# Nanobody design against an AbrB family transcriptional regulator

Target, an AbrB family transcriptional regulator from an unclassified Thermococcus (possibly a single domain): METKEPLAKFHANINVKGQLVIPKKDREVLGLERDDVVEIIVRTIEREDSRLRILGSAYVVVKLSSRGLITIPEEIRKALNITPNTVLEVLVIGFHKFNELITEKGKTVLTQLNSRPFRIITPDEEEKLLKKSTAYYSYSISES

Starting nanobody, numbered sequentially rather than by an antibody scheme: EVQLVESGGGLVQAGGSLRLSCVASGITVDIKSAAWYRQPPGNERDWVATILGGFTQYADSVKGRFTVSRDNAKNTLYLQMNSLEPEDTATYYCWDLRSRIWGQGTLVTVSS

Predicted starting complex, target first:
């Protein structure tokens, strides 16, 4: 059985500095703290009454600052026309604890993440990223 | 309506070069955010390169060998491929962010 389930899914707007907050409950469930690195998929959506339409999507590697803030890269904001009025759908698909990242093994992981820290992605790429995330993390739906 | 047409593929020996073109029609603005992808035979489509205005990104496997660029006057996206390897054999597609449309693809075969 294959599932494609993010570690967390929420909606947010950025502030004028391009920042948004990962909700407290999501941070608590995932054990996210300051200086942890989070892999996210960011979707721009357009609201028309009760409907949501996905206009674009990006993969972003971000560092969590105090109070759960993350910053969407300027290049991504420009490419997807993200402003404070833009409703974003955010999928958390991976995380890396700071204490793990400072180990020798963790430094290799961080180097890989930082070689391509953000990119615009297609629906097919979203599917691949979610499938990889589900396969890696123990939060999979078990077969009986 | 909107169409993306790739061209410039073909058979080339390892170490050779090719330049692929992607021409957009039916679009009233220049291509600002677009990408090249490739699908090796029997495999999934993989990202190759992206152009976002003045910012470019490349997959590690092609970094230093491939260059993405555009010609605003011709509304054309290019992929210059140098030092080609057999592993670069694939059908190459362009993808436009704003229209969310794929081209039909152009086959590149790199022989050893």
């Amino acid at each position: 059985m294959e599932t494609k389930e993010p570690l967390a899914k929420f909606h947010a707007n950025i502030n004028v500095k391009g920042q948004l907050v990962i909700p407290k409950k999501d941070r608590e469930v995932l054990g996210l703290e300051r200086d942890d690195v989070v892999e996210i998929i960011v979707r721009t959506i357009e609201r028309e009454d009760s409907r949501l339409r996905i206009l674009g999507s990006a993969y972003v590697v971000v560092k969590l600052s105090s109070r759960g803030l993350i910053t969407i890269p300027e290049e991504i904001r420009k490419a997807l026309n993200i402003t404070p009025n833009t409703v974003l759908e955010v999928l958390v698909i991976g995380f890396h604890k700071f204490n793990e990242l400072i180990t020798e093994k963790g430094k290799t992981v961080l180097t890989q993440l930082n070689s391509r820290p953000f990119r615009i992605i297609t629906p097919d790429e979203e599917e691949k990223l979610l499938k990889k995330s589900t396969a890696y993390y123990s939060y999979s739906i078990s077969e009986s | 309506e909107v169409q993306l047409v790739e061209s410039g593929g073909g058979l080339v020996q390892a170490g050779g070069s090719l330049r692929l073109s992607c021409v957009a029609s039916g679009i009233t603005v220049d291509i600002k955010s677009a990408a090249w992808y490739r699908q090796p035979p029997g495999n999934e489509r993989d990202w190759v390169a992206t152009i976002l205005g003045g910012f470019t990104q490349y997959a590690d496997s092609v970094k230093g060998r491939f260059t993405v660029s555009r010609d605003n006057a011709k509304n054309t996206l290019y992929l210059q491929m140098n030092s080609l390897e057999p592993e670069d054999t694939a059908t190459y597609y362009c993808w436009d962010l704003r229209s969310r449309i794929w081209g039909q693809g152009t086959l590149v075969t790199v022989s050893s």

All structures were modelled, and all effects on binding were predicted from those models rather than measured.

## Round 1: R98->T and R100->W

Predicted affinity decreased when R98->T and R100->W removed two positive charges from the nanobody's CDR3. Neither version could be placed reliably on the target, so no contact explained the decline.

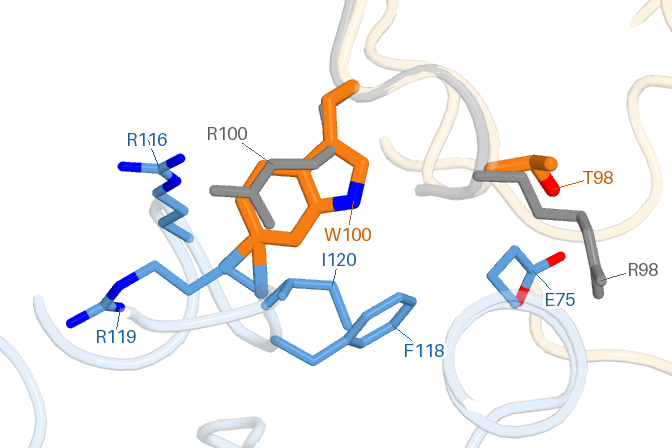
R98->T and R100->W near target E75, R116 and F118–I120, with the old binder laid onto the new pose (old side chains gray, new orange, target blue). The close-ups each come from a single predicted structure, whose polar contacts are dashed; the text follows the consensus of the predictions, so the two can differ.

## Round 2: L52->D and L97->Y

With L52->D in CDR2 and L97->Y in CDR3, computed binding went down. The leucines gave way to an acid and a bulky aromatic, but the binding mode remained unresolved.

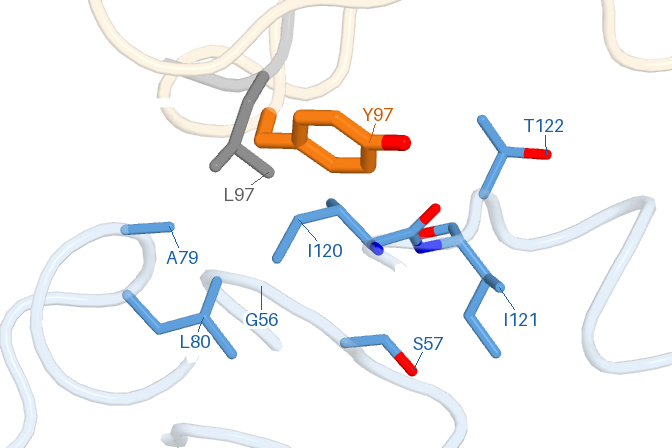
L97->Y with target G56, S57, A79, L80 and I120–T122.

## Round 3: W95->T and R100->L

The CDR3 pair W95->T and R100->L lowered predicted affinity. One removed a large ring and the other a charge; without a trustworthy complex, neither could be tied to an interaction.

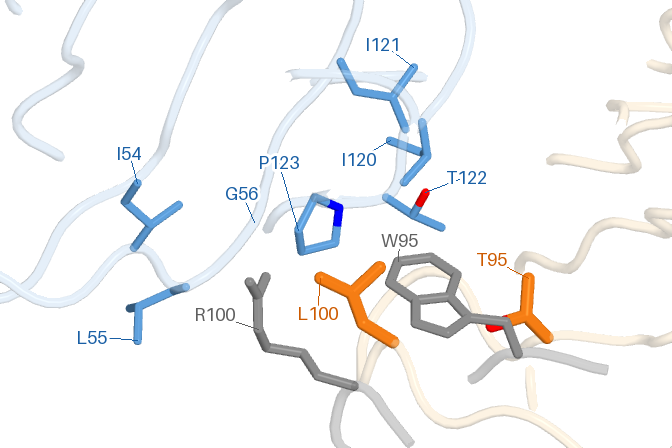
W95->T and R100->L with target I54–G56 and I120–P123.

## Round 4: L52->H and Q57->D

Computed binding fell after L52->H and Q57->D. These made CDR2 more polar and added an acid, while the nanobody's position stayed uncertain.

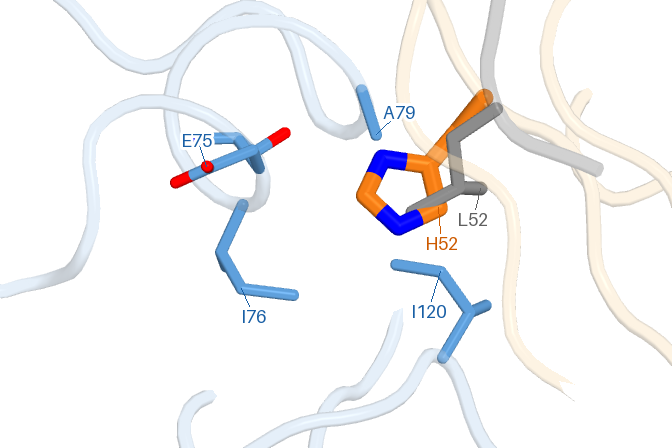
L52->H with target E75, I76, A79 and I120.

## Round 5: F55->H

F55->H, alone in CDR2, decreased predicted affinity. Histidine offered a smaller, more polar ring, but no dependable contacts accounted for the loss. The starting sequence remained the best design so far.

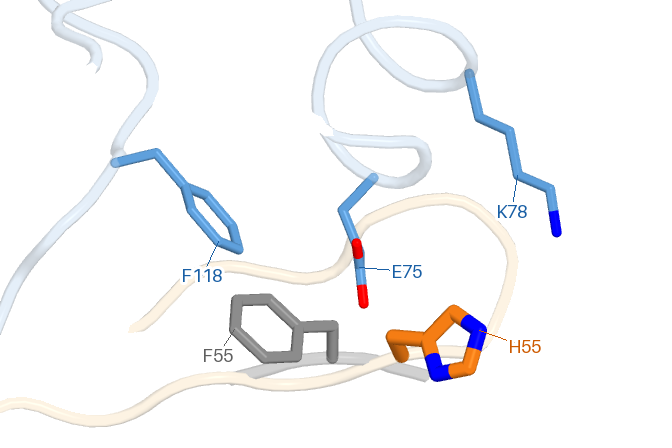
F55->H with target E75, K78 and F118.

## Round 6: G54->D

G54->D in CDR2 increased predicted affinity and was carried forward. The nanobody now adopted a credible pose, although D54 had no persistent partner on the target. Replacing flexible glycine may have restricted the loop's shape, but the contacts themselves offered no explanation.

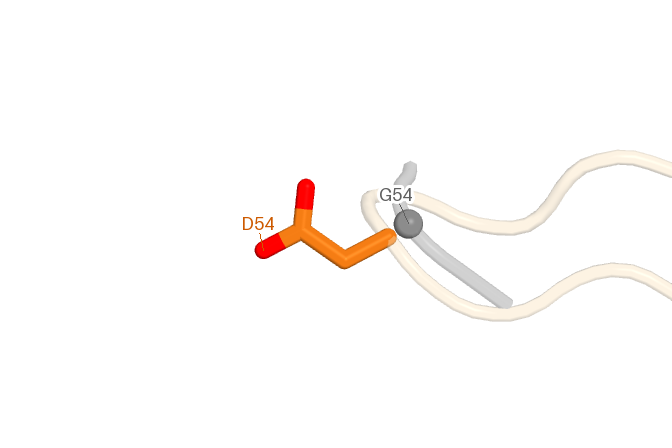
G54->D, with no target residue close enough to be drawn.

## Round 7: T50->R

After T50->R in CDR2, computed binding dropped sharply against the best design so far. T50 had just grazed target R116; with arginine, the pose became unreliable. A long, positive side chain may have crowded this spot or repelled the target's arginine.

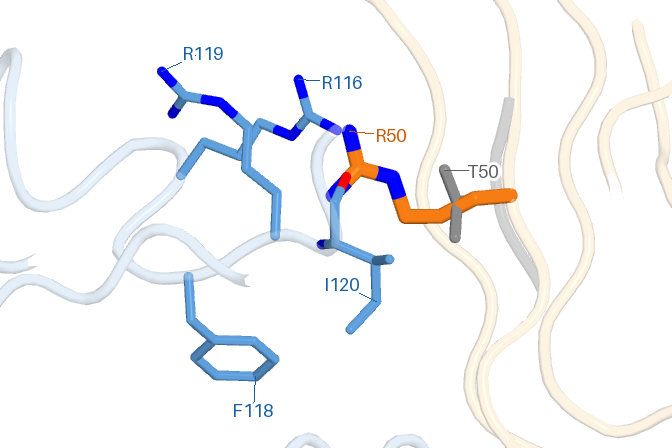
T50->R near target R116 and F118–I120, with the variant laid onto the earlier pose.

## Round 8: F55->L and W95->T

Together, F55->L in CDR2 and W95->T in CDR3 greatly decreased predicted affinity. F55 had rested against target E75 and F118, and W95 against target T122. Without these rings, no convincing pose emerged. Broad aromatic surfaces probably helped seat the nanobody, though the two effects could not be separated.

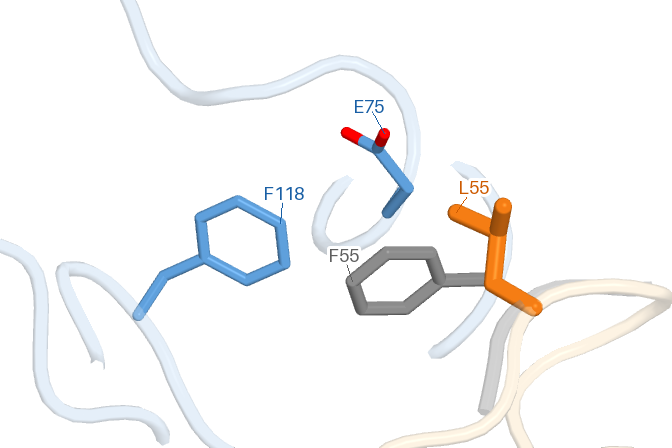
F55->L near target E75 and F118, with the variant laid onto the earlier pose.

## Round 9: S33->D and W95->Y

S33->D in CDR1 and W95->Y in CDR3 left computed binding essentially unchanged and were not kept. D33 lay against target A79, which serine had only brushed, and Y95 preserved the contact with target T122, suggesting that another aromatic could serve there. Nanobody Q57 gained packing and a hydrogen bond with target R116, while nanobody L97 lost touch with target L80. Gains and losses may have cancelled.

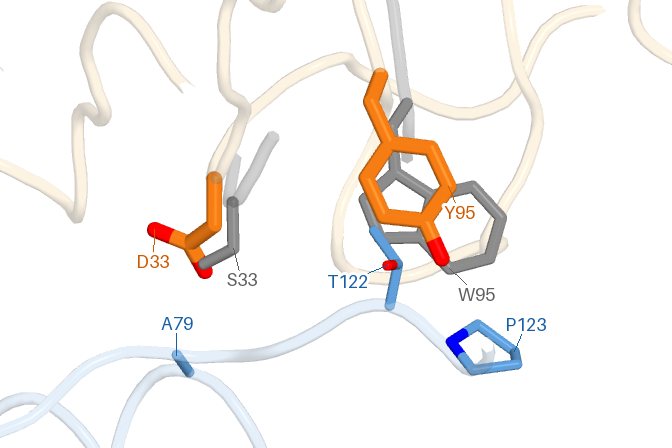
S33->D and W95->Y with target A79, T122 and P123.

## Round 10: T28->G and S33->N

Predicted affinity rose with T28->G and S33->N in CDR1, giving a new best design so far. Position 28 had no lasting target contact before or after, whereas N33 turned serine's glancing touch on target A79 into packing. The longer polar side chain may have fitted this helix better, but aspartate had made the same contact without a net gain, and G28 could have contributed indirectly.

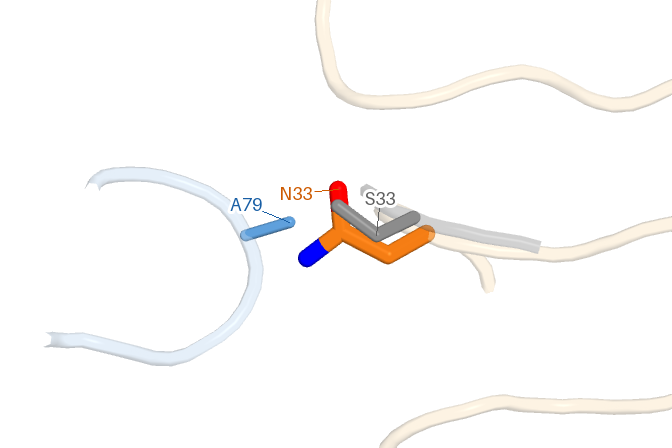
S33->N with target A79.

## Round 11: T50->I and Q57->L

The CDR2 mutations T50->I and Q57->L sent computed binding steeply down, and the pose was no longer dependable. T50 had lightly touched target R116, and Q57 had hydrogen-bonded to the backbone of target F118, which a leucine side chain cannot do. Losing that bond was one plausible cause; extra bulk at position 50, as in round 7, was another.

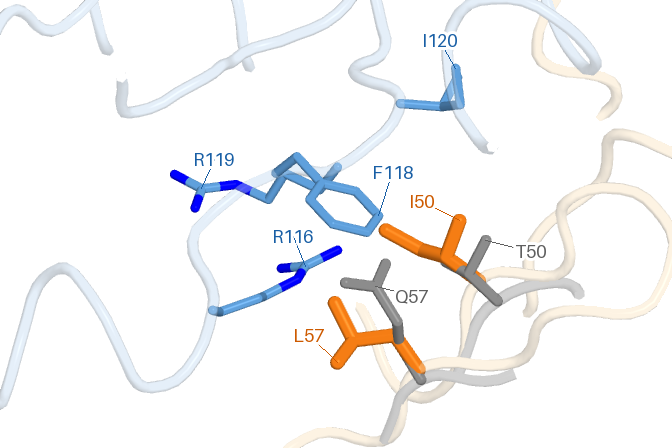
T50->I and Q57->L near target R116 and F118–I120, with the variant laid onto the earlier pose.

## Round 12: L97->V and S99->A

L97->V and S99->A in CDR3 produced a large increase in predicted affinity, and both were retained. L97 had contacted target A79, L80 and I120, whereas V97 kept only I120. Neither serine nor alanine at position 99 engaged the target consistently. The contacts did not explain the gain: compact valine may have let the loop settle better, or alanine may have influenced its shape.

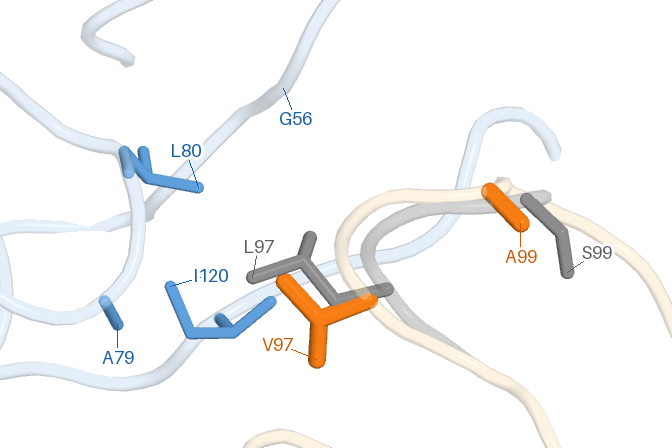
L97->V and S99->A with target G56, A79, L80 and I120.

## Round 13: R98->Y and R100->Y

Computed binding went down markedly with R98->Y and R100->Y in CDR3. R98 had hydrogen-bonded to target N81 and the backbone of K78 and A79. Y98 lost K78 but kept the others, adding backbone bonds and packing at target L80 and N81. R100 had lain against target L55 and P123; Y100 met G56 and P123 and bonded to the S57 backbone. Nanobody N33 also gained a bond to the target's A79 backbone.

Farther away, however, nanobody W47 lost its packing with target R119, while nanobody Y58 lost its backbone hydrogen bond and D60 its salt bridge to target R116. The rings may have shifted the whole nanobody, at a cost exceeding the local gains.

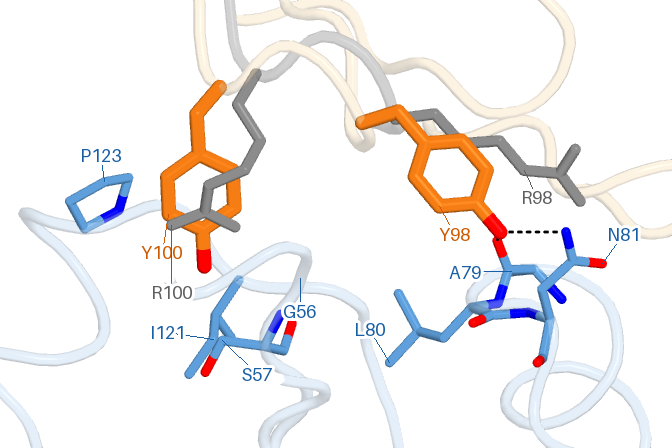
R98->Y and R100->Y with target G56, S57, A79–N81, I121 and P123.

## Round 14: N33->V and R98->Y

Combining N33->V in CDR1 with R98->Y in CDR3 cut predicted affinity substantially. V33 gave up the contact with target A79, and Y98 kept the bonds to target A79 and N81 but not K78. Nanobody R100 picked up target I54, yet the same W47, Y58 and D60 interactions vanished. Flexible, positive arginine may suit the backbone carbonyls at this helix end better than tyrosine, although R98->Y was never tested alone.

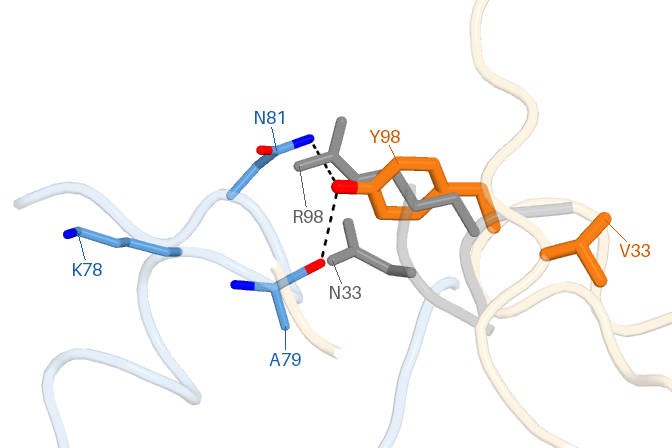
N33->V and R98->Y with target K78, A79 and N81.

## Round 15: V97->F and R100->L

For V97->F and R100->L in CDR3, the decrease in computed binding was large. F97 extended valine's contact with target I120 to I121, while L100 only skimmed target I54 and L55, abandoning P123. The W47, Y58 and D60 interactions disappeared again, even with R98 intact, suggesting that their geometry depended on the fit of CDR3 as a whole.

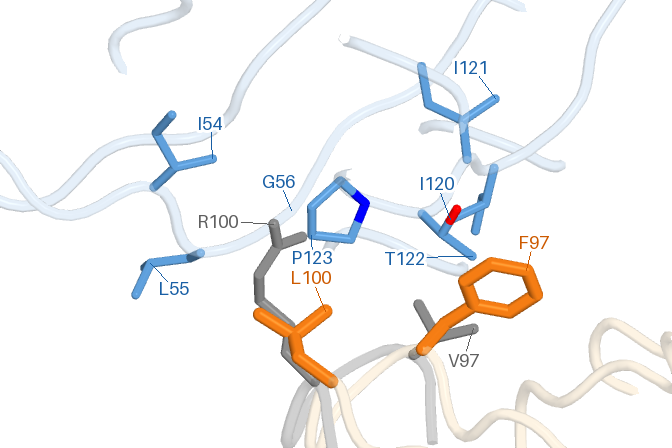
V97->F and R100->L with target I54–G56 and I120–P123.

## The final design and the target's preferences

The best design overall came from round 12 and carried T28->G, S33->N, G54->D, L97->V and S99->A. Its predicted affinity was far above that of the start, and its interface was modelled with confidence.

Final nanobody: EVQLVESGGGLVQAGGSLRLSCVASGIGVDIKNAAWYRQPPGNERDWVATILGDFTQYADSVKGRFTVSRDNAKNTLYLQMNSLEPEDTATYYCWDVRARIWGQGTLVTVSS

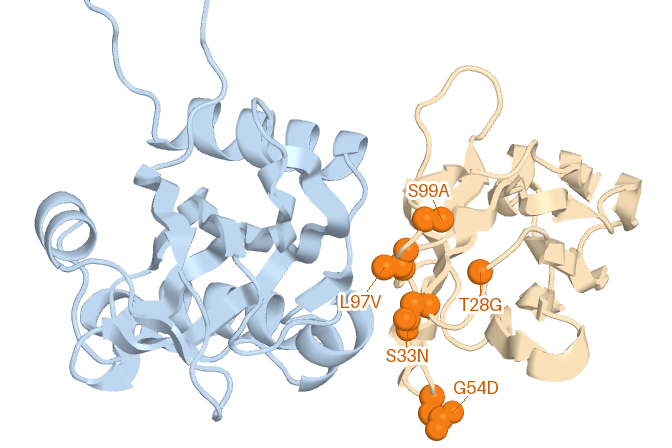
The final complex, with the target pale blue, the nanobody pale orange and side chains differing from the start as orange spheres.

The predictions favored nonpolar cover for the target's F118–P123 stretch and nearby helix: aromatics at nanobody positions 55 and 95, L52 against target A79 and I120, and compact V97 against I120. They also favored polar N33 beside target A79, Q57 bonding to the target's F118 backbone, R98 at target K78, A79 and N81, and the long R100 across target L55 and P123. Small T50 and, apparently indirectly, D54 suited CDR2.

The unmutated framework supplied further modelled contacts: D60 and E44 formed salt bridges with target R116 and K128, W47 lay against target R116 and R119, Y37 met target T122 and E125, and W102 touched target T122.

Although most evidence came from paired mutations, the predictions argued against enlarging positions 50 or 97, replacing the CDR3 arginines, or removing the rings at 55 and 95. Above all, they disfavored extra CDR3 contacts gained at the expense of the interactions with target R116 and R119.